# Nanobody interface on a putative restriction endonuclease domain

## The target and its site

The target is a protein from the Terrabacteria group, annotated as a putative restriction endonuclease domain, and the chain shown may be one domain of a longer protein. The binder is a nanobody (VHH). Both chains are numbered sequentially from their first residue.

Target sequence: MITISPRSIGEHYTLLQGVKWQTYQLLALDLAETSNQHLTYDRGILEIMTPLPEHERNKRLLGRIVETTTEILGLEVYSLGSTTWSRKDLQRGIEPDECYYITEEATVRGKVNFDLTVDPPPDLAIEIDITSSSLDRLSIYAALGIREVWRFNGKELYIYVLENGSYQDCEQSQVLSVLNKNEIIKILNQRDTMGENALLKQLREWLQNQE

Starting nanobody sequence: QVQLQESGGGLVQAGGSLRLSCAASGGTRFIQTMAWFRQAPGKAREFAAGIQVLNGNTDYEDSVKGRFTISRDNAKNTMYLQMNSLKPEDTAVYYCAAAKLYLYDINVPSSRFDYWGKGTQVTVSS

Co-folded model of the target and the binder:
């Protein structure tokens, strides 16, 4: 059964059921060259998401917040954007909006091919969901072992930290512990009245004042 | 720059106790993990105990579990190692270490730590 939920803001979704792993993989290959669509696969269910400009703007601003914070802290970062993370044995695959290695940057530095059966997963994924997905994307991230997920729906920010197989909603980032929900939201809430570089200058100044 | 200063080392009889301190100063705001490593004569520097700054989670090398207790006073930026029931094999130079990274497994190689103290000698006589 195909379900379409057309919305003029954030994201458009298409849901397909009964999709075999090989079909998911072939669609991912075909769409990667010609489309901005993002695929999520969970044990036979395939969701196709088309991001709209508000989705894209929010993902990039959150990404810049992460990237700027690592710079000020003097941490290395390996930024892999919307790279697809999948495991055939788990019958799951997902494409975050942004993803990063920070704690595990040195372990993966220079790698361009990943196998989650032997490589660590990204430390942090960013997810924008202005229009709610029909899939339980947190359960997919948890199965793949993503340690921290930031989710922003256009109004509220959630920082999910993986603990004993499930996510806890936390006030503070574990991977970037100087950051909390309140400081990130203060920056995000000004995005319609200040330019991006001005917002990031505000972030840099705040970080420097933390000592 | 972050500076780490150990204190509390010394000579103690087997079965005795010592408390090591590590005072952190300088740009400490971004330290996320701290640990004690130890180096016996002729051996590699080895993890002994560690603590996460944010959540207080701890981990210990197997040979010190139940005898050593790591703690941290966030207001003083000082980490402690309470060492009880000391044995001659605990004789080593003890180093304070700190990392800017959040380390999921705290018992990790010394290469994961960014800042190091100069060490303090602990000698346990029989």
């Amino acid at each position: 059964m195909i379900t379409i939920s057309p919305r003029s803001i954030g994201e458009h979704y298409t849901l397909l059921q009964g999709v075999k792993w090989q079909t998911y993989q072939l669609l991912a290959l075909d769409l990667a060259e010609t489309s901005n669509q993002h695929l999520t696969y969970d044990r036979g269910i395939l969701e196709i998401m088309t991001p709209l400009p508000e989705h894209e703007r929010n993902k990039r601003l959150l990404g810049r917040i992460v990237e700027t914070t690592t710079e000020i802290l003097g941490l290395e970062v390996y930024s892999l954007g919307s790279t697809t993370w999948s495991r055939k044995d788990l019958q799951r695959g997902i494409e975050p909006d942004e993803c990063y290695y920070i704690t595990e940057e040195a372990t993966v530095r220079g790698k361009v091919n990943f196998d989650l059966t032997v490589d660590p997963p990204p430390d942090l994924a960013i997810e924008i969901d202005i229009t709610s997905s029909s899939l339980d994307r947190l359960s997919i991230y948890a199965a793949l072992g993503i340690r921290e997920v930031w989710r922003f729906n256009g109004k509220e920010l959630y920082i999910y930290v993986l603990e004993n197989g499930s996510y806890q909603d936390c006030e503070q980032s574990q991977v970037l512990s100087v950051l909390n929900k309140n400081e990130i939201i203060k920056i995000l809430n000004q995005r319609d009245t200040m330019g991006e570089n001005a917002l990031l200058k505000q972030l840099r100044e705040w970080l420097q004042n933390q000592e | 720059q972050v500076q780490l200063q150990e204190s509390g080392g010394g000579l103690v009889q087997a079965g005795g106790s010592l408390r090591l301190s590590c005072a952190a100063s300088g740009g400490t705001r971004f330290i996320q993990t701290m640990a004690w490593f130890r180096q016996a004569p002729g051996k590699a520097r080895e993890f002994a105990a560690g603590i996460q700054v944010l959540n207080g989670n701890t981990d210990y090398e197997d040979s010190v579990k139940g005898r050593f207790t790591i703690s941290r006073d966030n207001a003083k930026n000082t980490m402690y190692l309470q060492m009880n029931s000391l044995k001659p094999e605990d004789t080593a130079v003890y180093y304070c270490a700190a990392a800017k990274l959040y380390l999921y497994d705290i018992n990790v190689p010394s290469s994961r730590f960014d800042y190091w103290g100069k060490g303090t000698q602990v000698t346990v006589s029989s």

The site combines greasy and polar surface. The target's L73, L75 and I102 offer hydrophobic patches. D123 and E211 are acidic, R147 is basic, and the 172–178 loop and the helix carrying L207 and Q210 complete the surface. In the starting nanobody, CDR3 covers L73–L75, T103, D123 and R147, CDR1 reaches the 175–178 stretch and the helix, and L54 in CDR2 rests on Q172.

The structures here are computer models, and every effect on binding is a prediction made from them, not a laboratory measurement. The parent sequence is the best-ranked design so far, beginning with the starting nanobody.

## CDR3 on the 102–104 loop and D123

The first design carries L101N/Y102S/Y104L. Predicted affinity decreases sharply, and the parent sequence stays. In the parent, L101 lies against the target's L75, I102 and T103, Y102 hydrogen-bonds Q174, and Y104 hydrogen-bonds D123. The modelled complex is too uncertain to show what replaces these contacts. Losing hydrophobic surface at 101 and aromatic rings at 102 and 104 may contribute, but the three mutations are not separated.

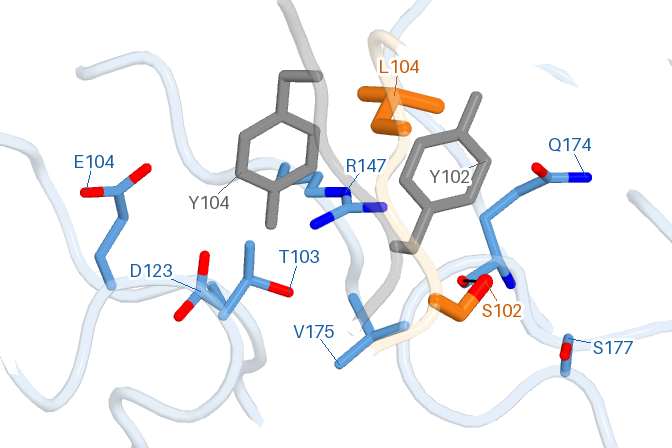
Y104L and Y102S near the target's T103, D123, R147 and Q174, with the old side chains in gray, the new ones in orange and target residues in blue. Each close-up shows one of several predicted models, with close polar atoms joined by dashes; only those that persist from model to model count as bonds in the text.

L101F is a single mutation at the same hydrophobic contact. It is predicted to impair binding severely, so the parent sequence is unchanged. Phenylalanine is still hydrophobic but bulkier than leucine, and one possible reading is that the space beside L75, I102 and T103 suits the smaller side chain. No reliable placement of F101 is available to test that.

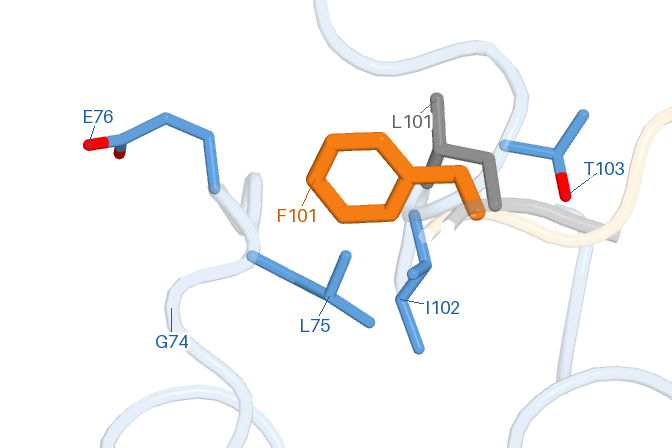
L101F laid onto the parent's pose, beside the target's L75, I102 and T103.

The next design combines R29A/K100R/Y104M. A large drop in predicted affinity follows, and the parent sequence is kept. R29 lies along the target's Q210 and E211, K100 hydrogen-bonds the backbone of L73 and G74, and Y104 meets T103, D123 and R147. Alanine removes the charge at 29, and methionine cannot replace tyrosine's hydrogen bond to D123. Either loss could matter, but the new interface is not reliably modelled.

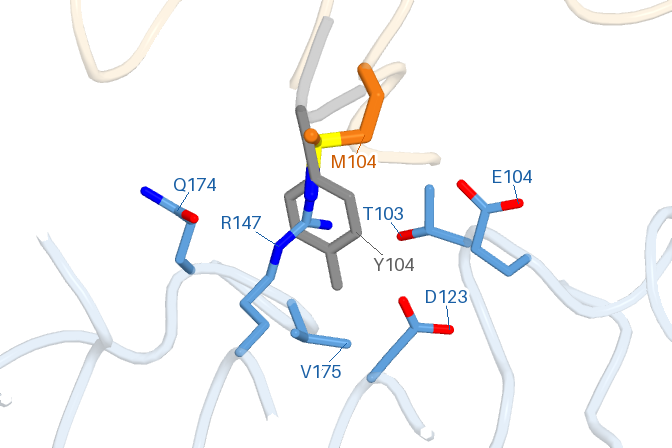
Y104M near the target's T103, D123 and R147.

## CDR1 and the neighbouring loops

F30L/Q32L changes two CDR1 residues. The design is predicted to bind far more weakly, and the parent sequence remains. F30 sits against the target's L73, while Q32 hydrogen-bonds S177 and the backbone of V175 and S177. Leucine at 32 cannot form those hydrogen bonds, a likely part of the loss. The share due to F30L is unknown, and the model gives no dependable new contacts.

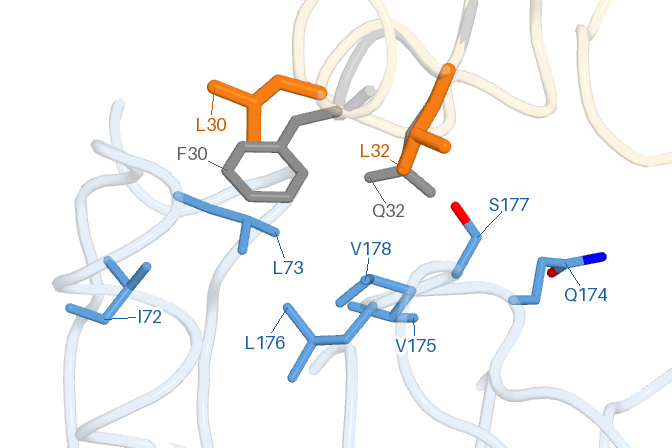
Q32L and F30L laid onto the parent's pose, near the target's L73, V175, S177 and V178.

L103F returns to CDR3. This mutation is predicted to improve binding, and the design becomes the parent sequence. Both the old leucine and the new phenylalanine make only marginal contact with the target's T103, so the listed contacts do not explain the gain.

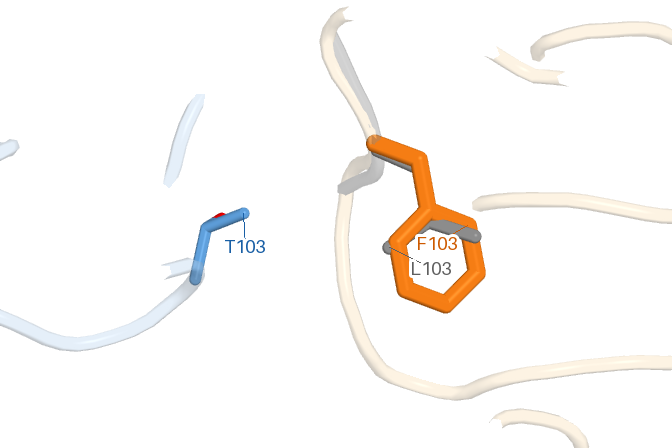
L103F beside the target's T103.

G26K places a lysine at the start of CDR1. Predicted affinity is essentially unchanged, and the parent sequence stays as it is. G26 only grazes the target's E211, and K26 makes no lasting contact. A long, charged side chain can remain in solvent, which may be why the mutation costs little.

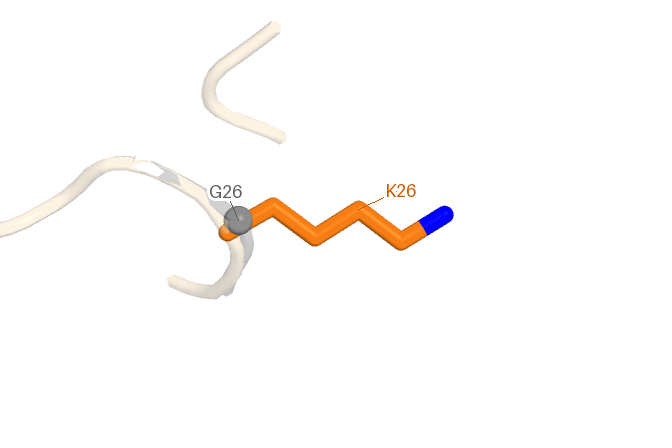
G26K in CDR1, with no target residue close enough to be drawn.

G27K/V53T/G56D spans CDR1 and CDR2. Predicted affinity increases, and all three mutations are carried into the new parent sequence. G27 had a slight contact with the target's E211. In the new model, K27, T53 and D56 all lack stable contacts. A positive charge in the neighbourhood of acidic E211 could be favorable, but the contacts do not show this, and the three mutations cannot be ranked.

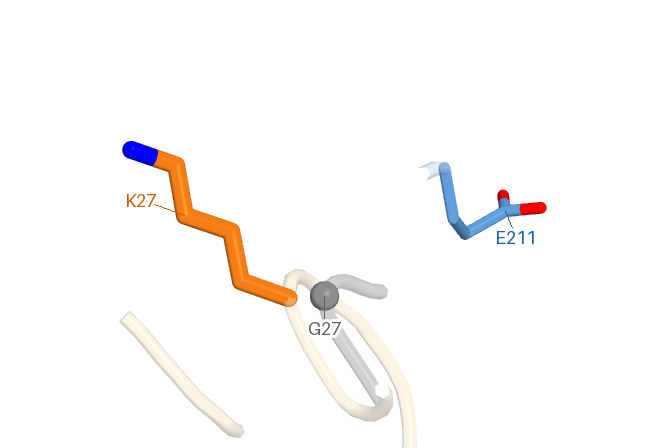
G27K in the neighbourhood of the target's E211.

## Around D123 and R147

Y104G tests position 104 alone. It is predicted to impair binding severely, and the parent sequence holds. The tyrosine's contacts with the target's T103 and D123 disappear, including the hydrogen bond to D123, leaving a faint touch on R147. Y102 gains contact with R147, evidently without compensating. Glycine has no side chain to fill the space, which probably accounts for much of the loss.

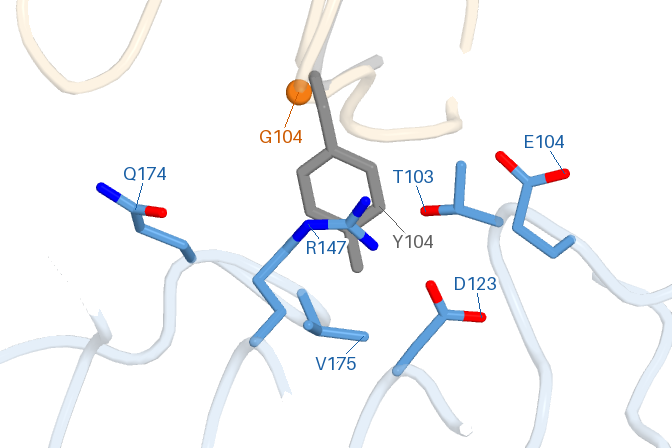
Y104G near the target's T103, D123 and R147.

R29S/F103V/Y104W changes CDR1 and CDR3 together. Predicted affinity falls steeply, and the parent sequence is retained. W104 keeps the hydrogen bond to the target's D123 and adds contacts with Q174 and V175. S29 hydrogen-bonds the backbone of Q210, and K27 forms a salt bridge with E211. Against these gains, V103 loses the slight contact with T103, and K100 no longer lies against L73. These losses look too small to explain the result.

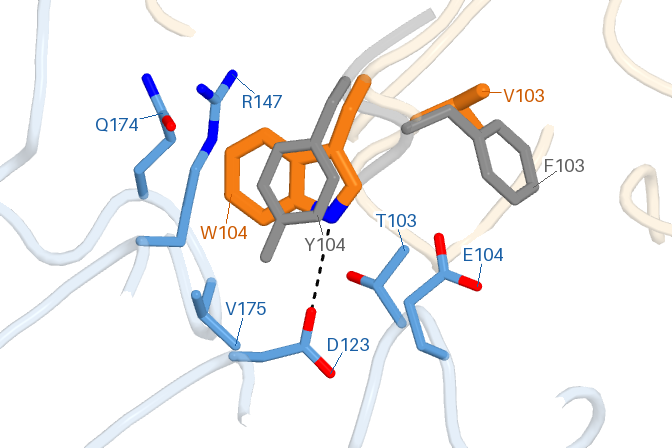
Y104W and F103V near the target's T103, D123, R147, Q174 and V175.

K100R swaps one basic residue for another. The predicted effect is close to neutral, and the parent sequence does not change. R100 keeps the hydrogen bonds to the backbone of the target's L73 and G74 but loses side-chain contact with L73 and L75. Retaining a positively charged hydrogen-bonding group may be what makes the exchange tolerable.

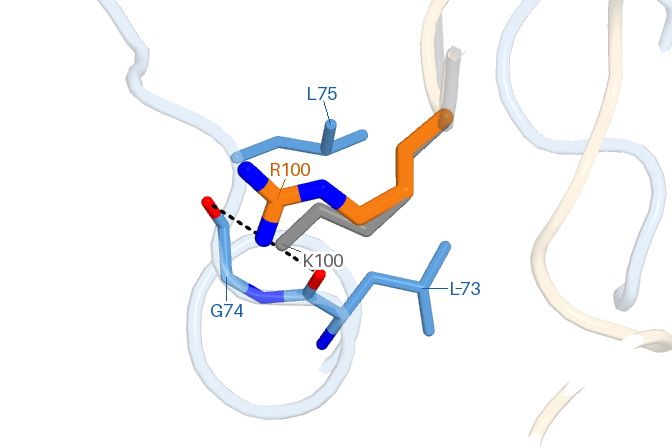
K100R near the target's L73, G74 and L75.

F30I/Y104F alters two aromatic positions. The design is predicted to impair binding, and the parent sequence stays in place. I30 loses contact with the target's V178 and only just reaches L73. F104 still covers T103, D123 and R147 and adds V175, but without its hydroxyl it loses the hydrogen bond to D123. That loss and the smaller side chain at 30 are both plausible contributors.

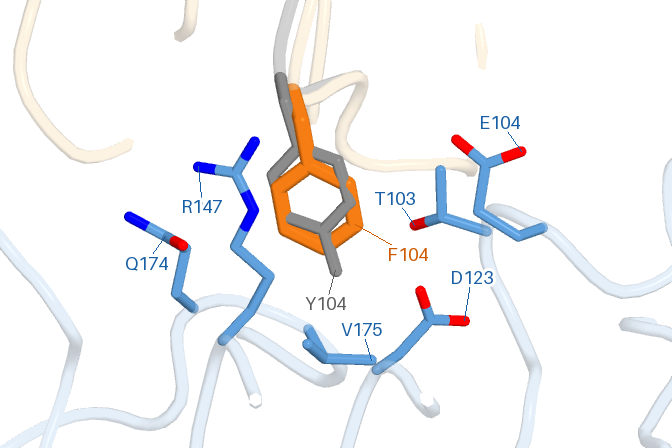
Y104F near the target's T103, D123, R147 and V175.

## The C-terminal helix and the 172–178 loop

K27G/Q52K/A99V involves three positions without stable target contacts in the parent. Predicted affinity nevertheless drops heavily, and the parent sequence is preserved. The new complex is not modelled reliably, so neither the old contacts nor the new ones identify a cause. Removing the K27 charge is only one of three possible contributors.

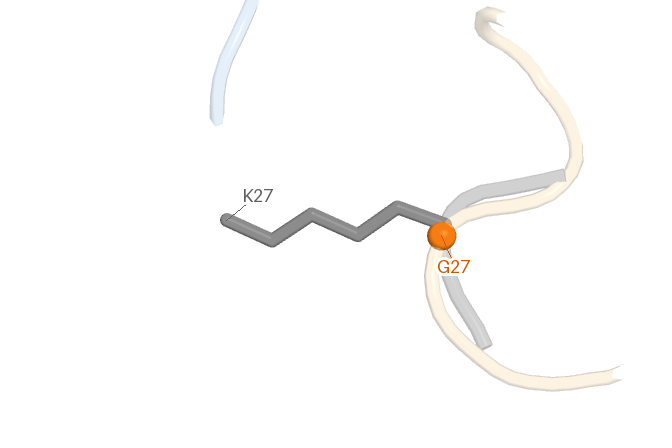
K27G laid onto the parent's pose, with no target residue close enough to be drawn.

G26K/I106L pairs a CDR1 mutation with one in CDR3. Together they are predicted to improve binding, and both enter the new parent sequence. K26 now lightly touches the target's E211, where opposite charges may help. R29 gains a backbone-to-backbone hydrogen bond with Q210, and F30 extends onto Q210 and E211, while K100 loses L75. L106 has no stable contact, so its role is unclear.

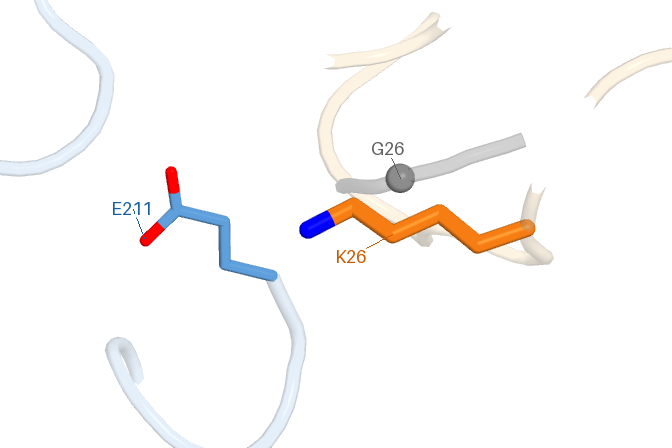
G26K near the target's E211.

L54V/Y102W touches CDR2 and CDR3. Predicted affinity decreases, leaving the parent sequence as before. V54 keeps the target's Q172 and S177 but loses Q174. W102 retains its backbone hydrogen bond to T103 and its contact with Q174, but not the side-chain hydrogen bond to Q174. The smaller residue at 54 and the lost polar contact at 102 both fit the decline.

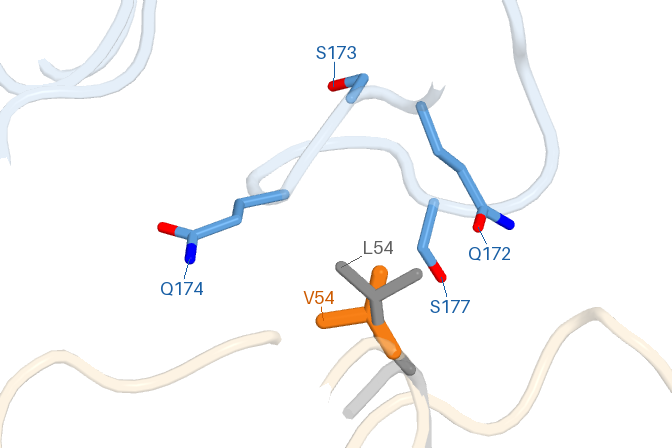
L54V near the target's Q172, Q174 and S177.

F30Y/Y104H/R112G is the next combination. It is predicted to bind much more weakly, and the parent sequence persists. Y30 gains a hydrogen bond to the backbone of the target's L207 but loses V178. H104 keeps only R147, giving up T103 and D123. G112, lacking a side chain, cannot hydrogen-bond the backbone of T103. The losses at 104 and 112 plausibly outweigh the gain at 30.

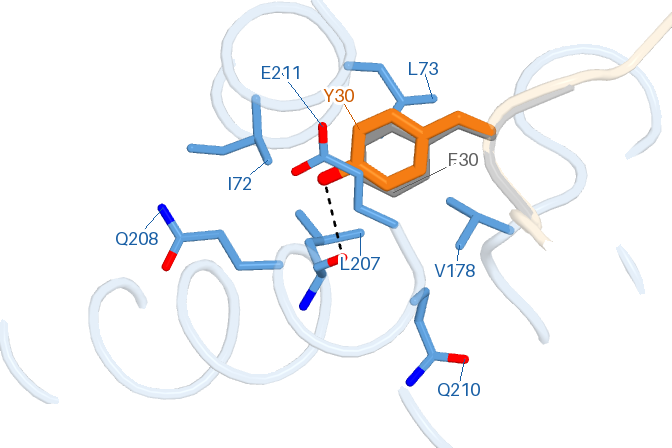
F30Y near the target's L73, V178, L207, Q210 and E211.

F30V/L54F changes the size of two hydrophobic residues. Predicted affinity goes down, and the parent sequence is not replaced. V30 keeps the target's L73 and E211 but loses I72, V178, L207 and Q210. F54 gains C170 and S173 but loses S177, and R29 loses its hydrogen bonds with Q210. Valine's smaller surface probably explains the reduced coverage at 30.

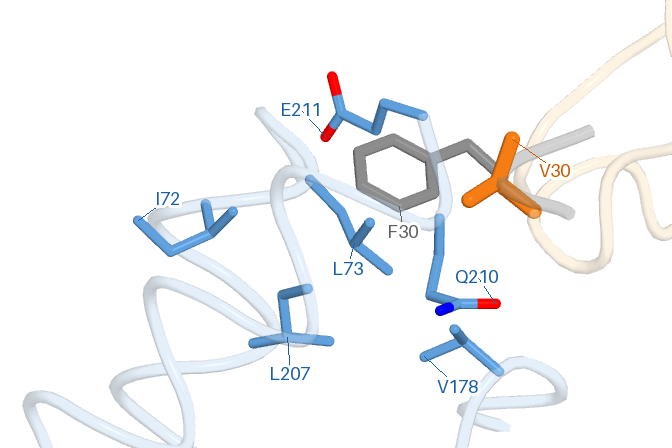
F30V near the target's I72, L73, V178, L207 and Q210.

T28Y/R29F places two aromatic residues side by side in CDR1. The pair is predicted to impair binding, and the parent sequence stands. F29 covers the target's L73, V178, L207, Q210 and E211, but it cannot supply R29's hydrogen bonds to Q210 and the backbone of S177 and V178. F30 also loses I72, L73 and Q210. The new hydrophobic contact apparently does not repay those losses.

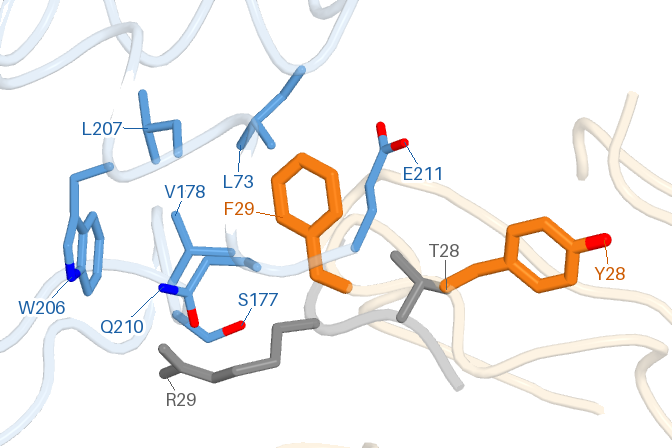
R29F and T28Y near the target's L73, V178, L207, Q210 and E211.

## The resulting interface

The best design overall is the parent sequence carrying L103F, G27K/V53T/G56D and G26K/I106L. Its predicted affinity is much higher than that of the starting nanobody, and its interface is modelled with confidence.

Final nanobody sequence: QVQLQESGGGLVQAGGSLRLSCAASKKTRFIQTMAWFRQAPGKAREFAAGIQTLNDNTDYEDSVKGRFTISRDNAKNTMYLQMNSLKPEDTAVYYCAAAKLYFYDLNVPSSRFDYWGKGTQVTVSS

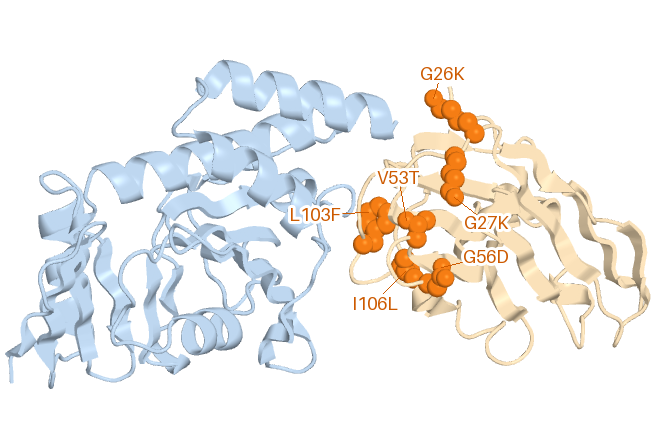
The whole complex, with the target in pale blue, the nanobody in pale orange and the side chains that differ from the start as orange spheres.

## What this target wants from a binder

The predictions favor a tyrosine at 104, facing the target's T103, D123 and R147. Glycine alone is very costly there, and designs with leucine, methionine, tryptophan, phenylalanine or histidine also decline, though always alongside other mutations. Keeping the D123 hydrogen bond is not sufficient, as the tryptophan design shows.

Nearby, L101 suits the hydrophobic surface, and phenylalanine is a poor substitute. Position 100 needs a basic residue that reaches the backbone of L73 and G74, and lysine and arginine look similar. Y102 and R112 appear worth keeping for their hydrogen bonds, although their replacements were only tested in combinations.

In CDR1, the predictions favor a broad aromatic phenylalanine at 30, a hydrogen-bonding arginine at 29 and a polar glutamine at 32. L54 in CDR2 seems well sized for the 172–178 loop. Evidence at these four positions also comes only from combined mutations.

Away from the main contacts, phenylalanine at 103 is favored, for reasons the contacts leave open. Lysines at 26 and 27 sit in designs that improve, but G26K alone was neutral in an earlier parent, so their individual value is uncertain. The main things to avoid are trimming Y104, enlarging L101, and trading the hydrogen-bonding residues of CDR1 for purely hydrophobic ones.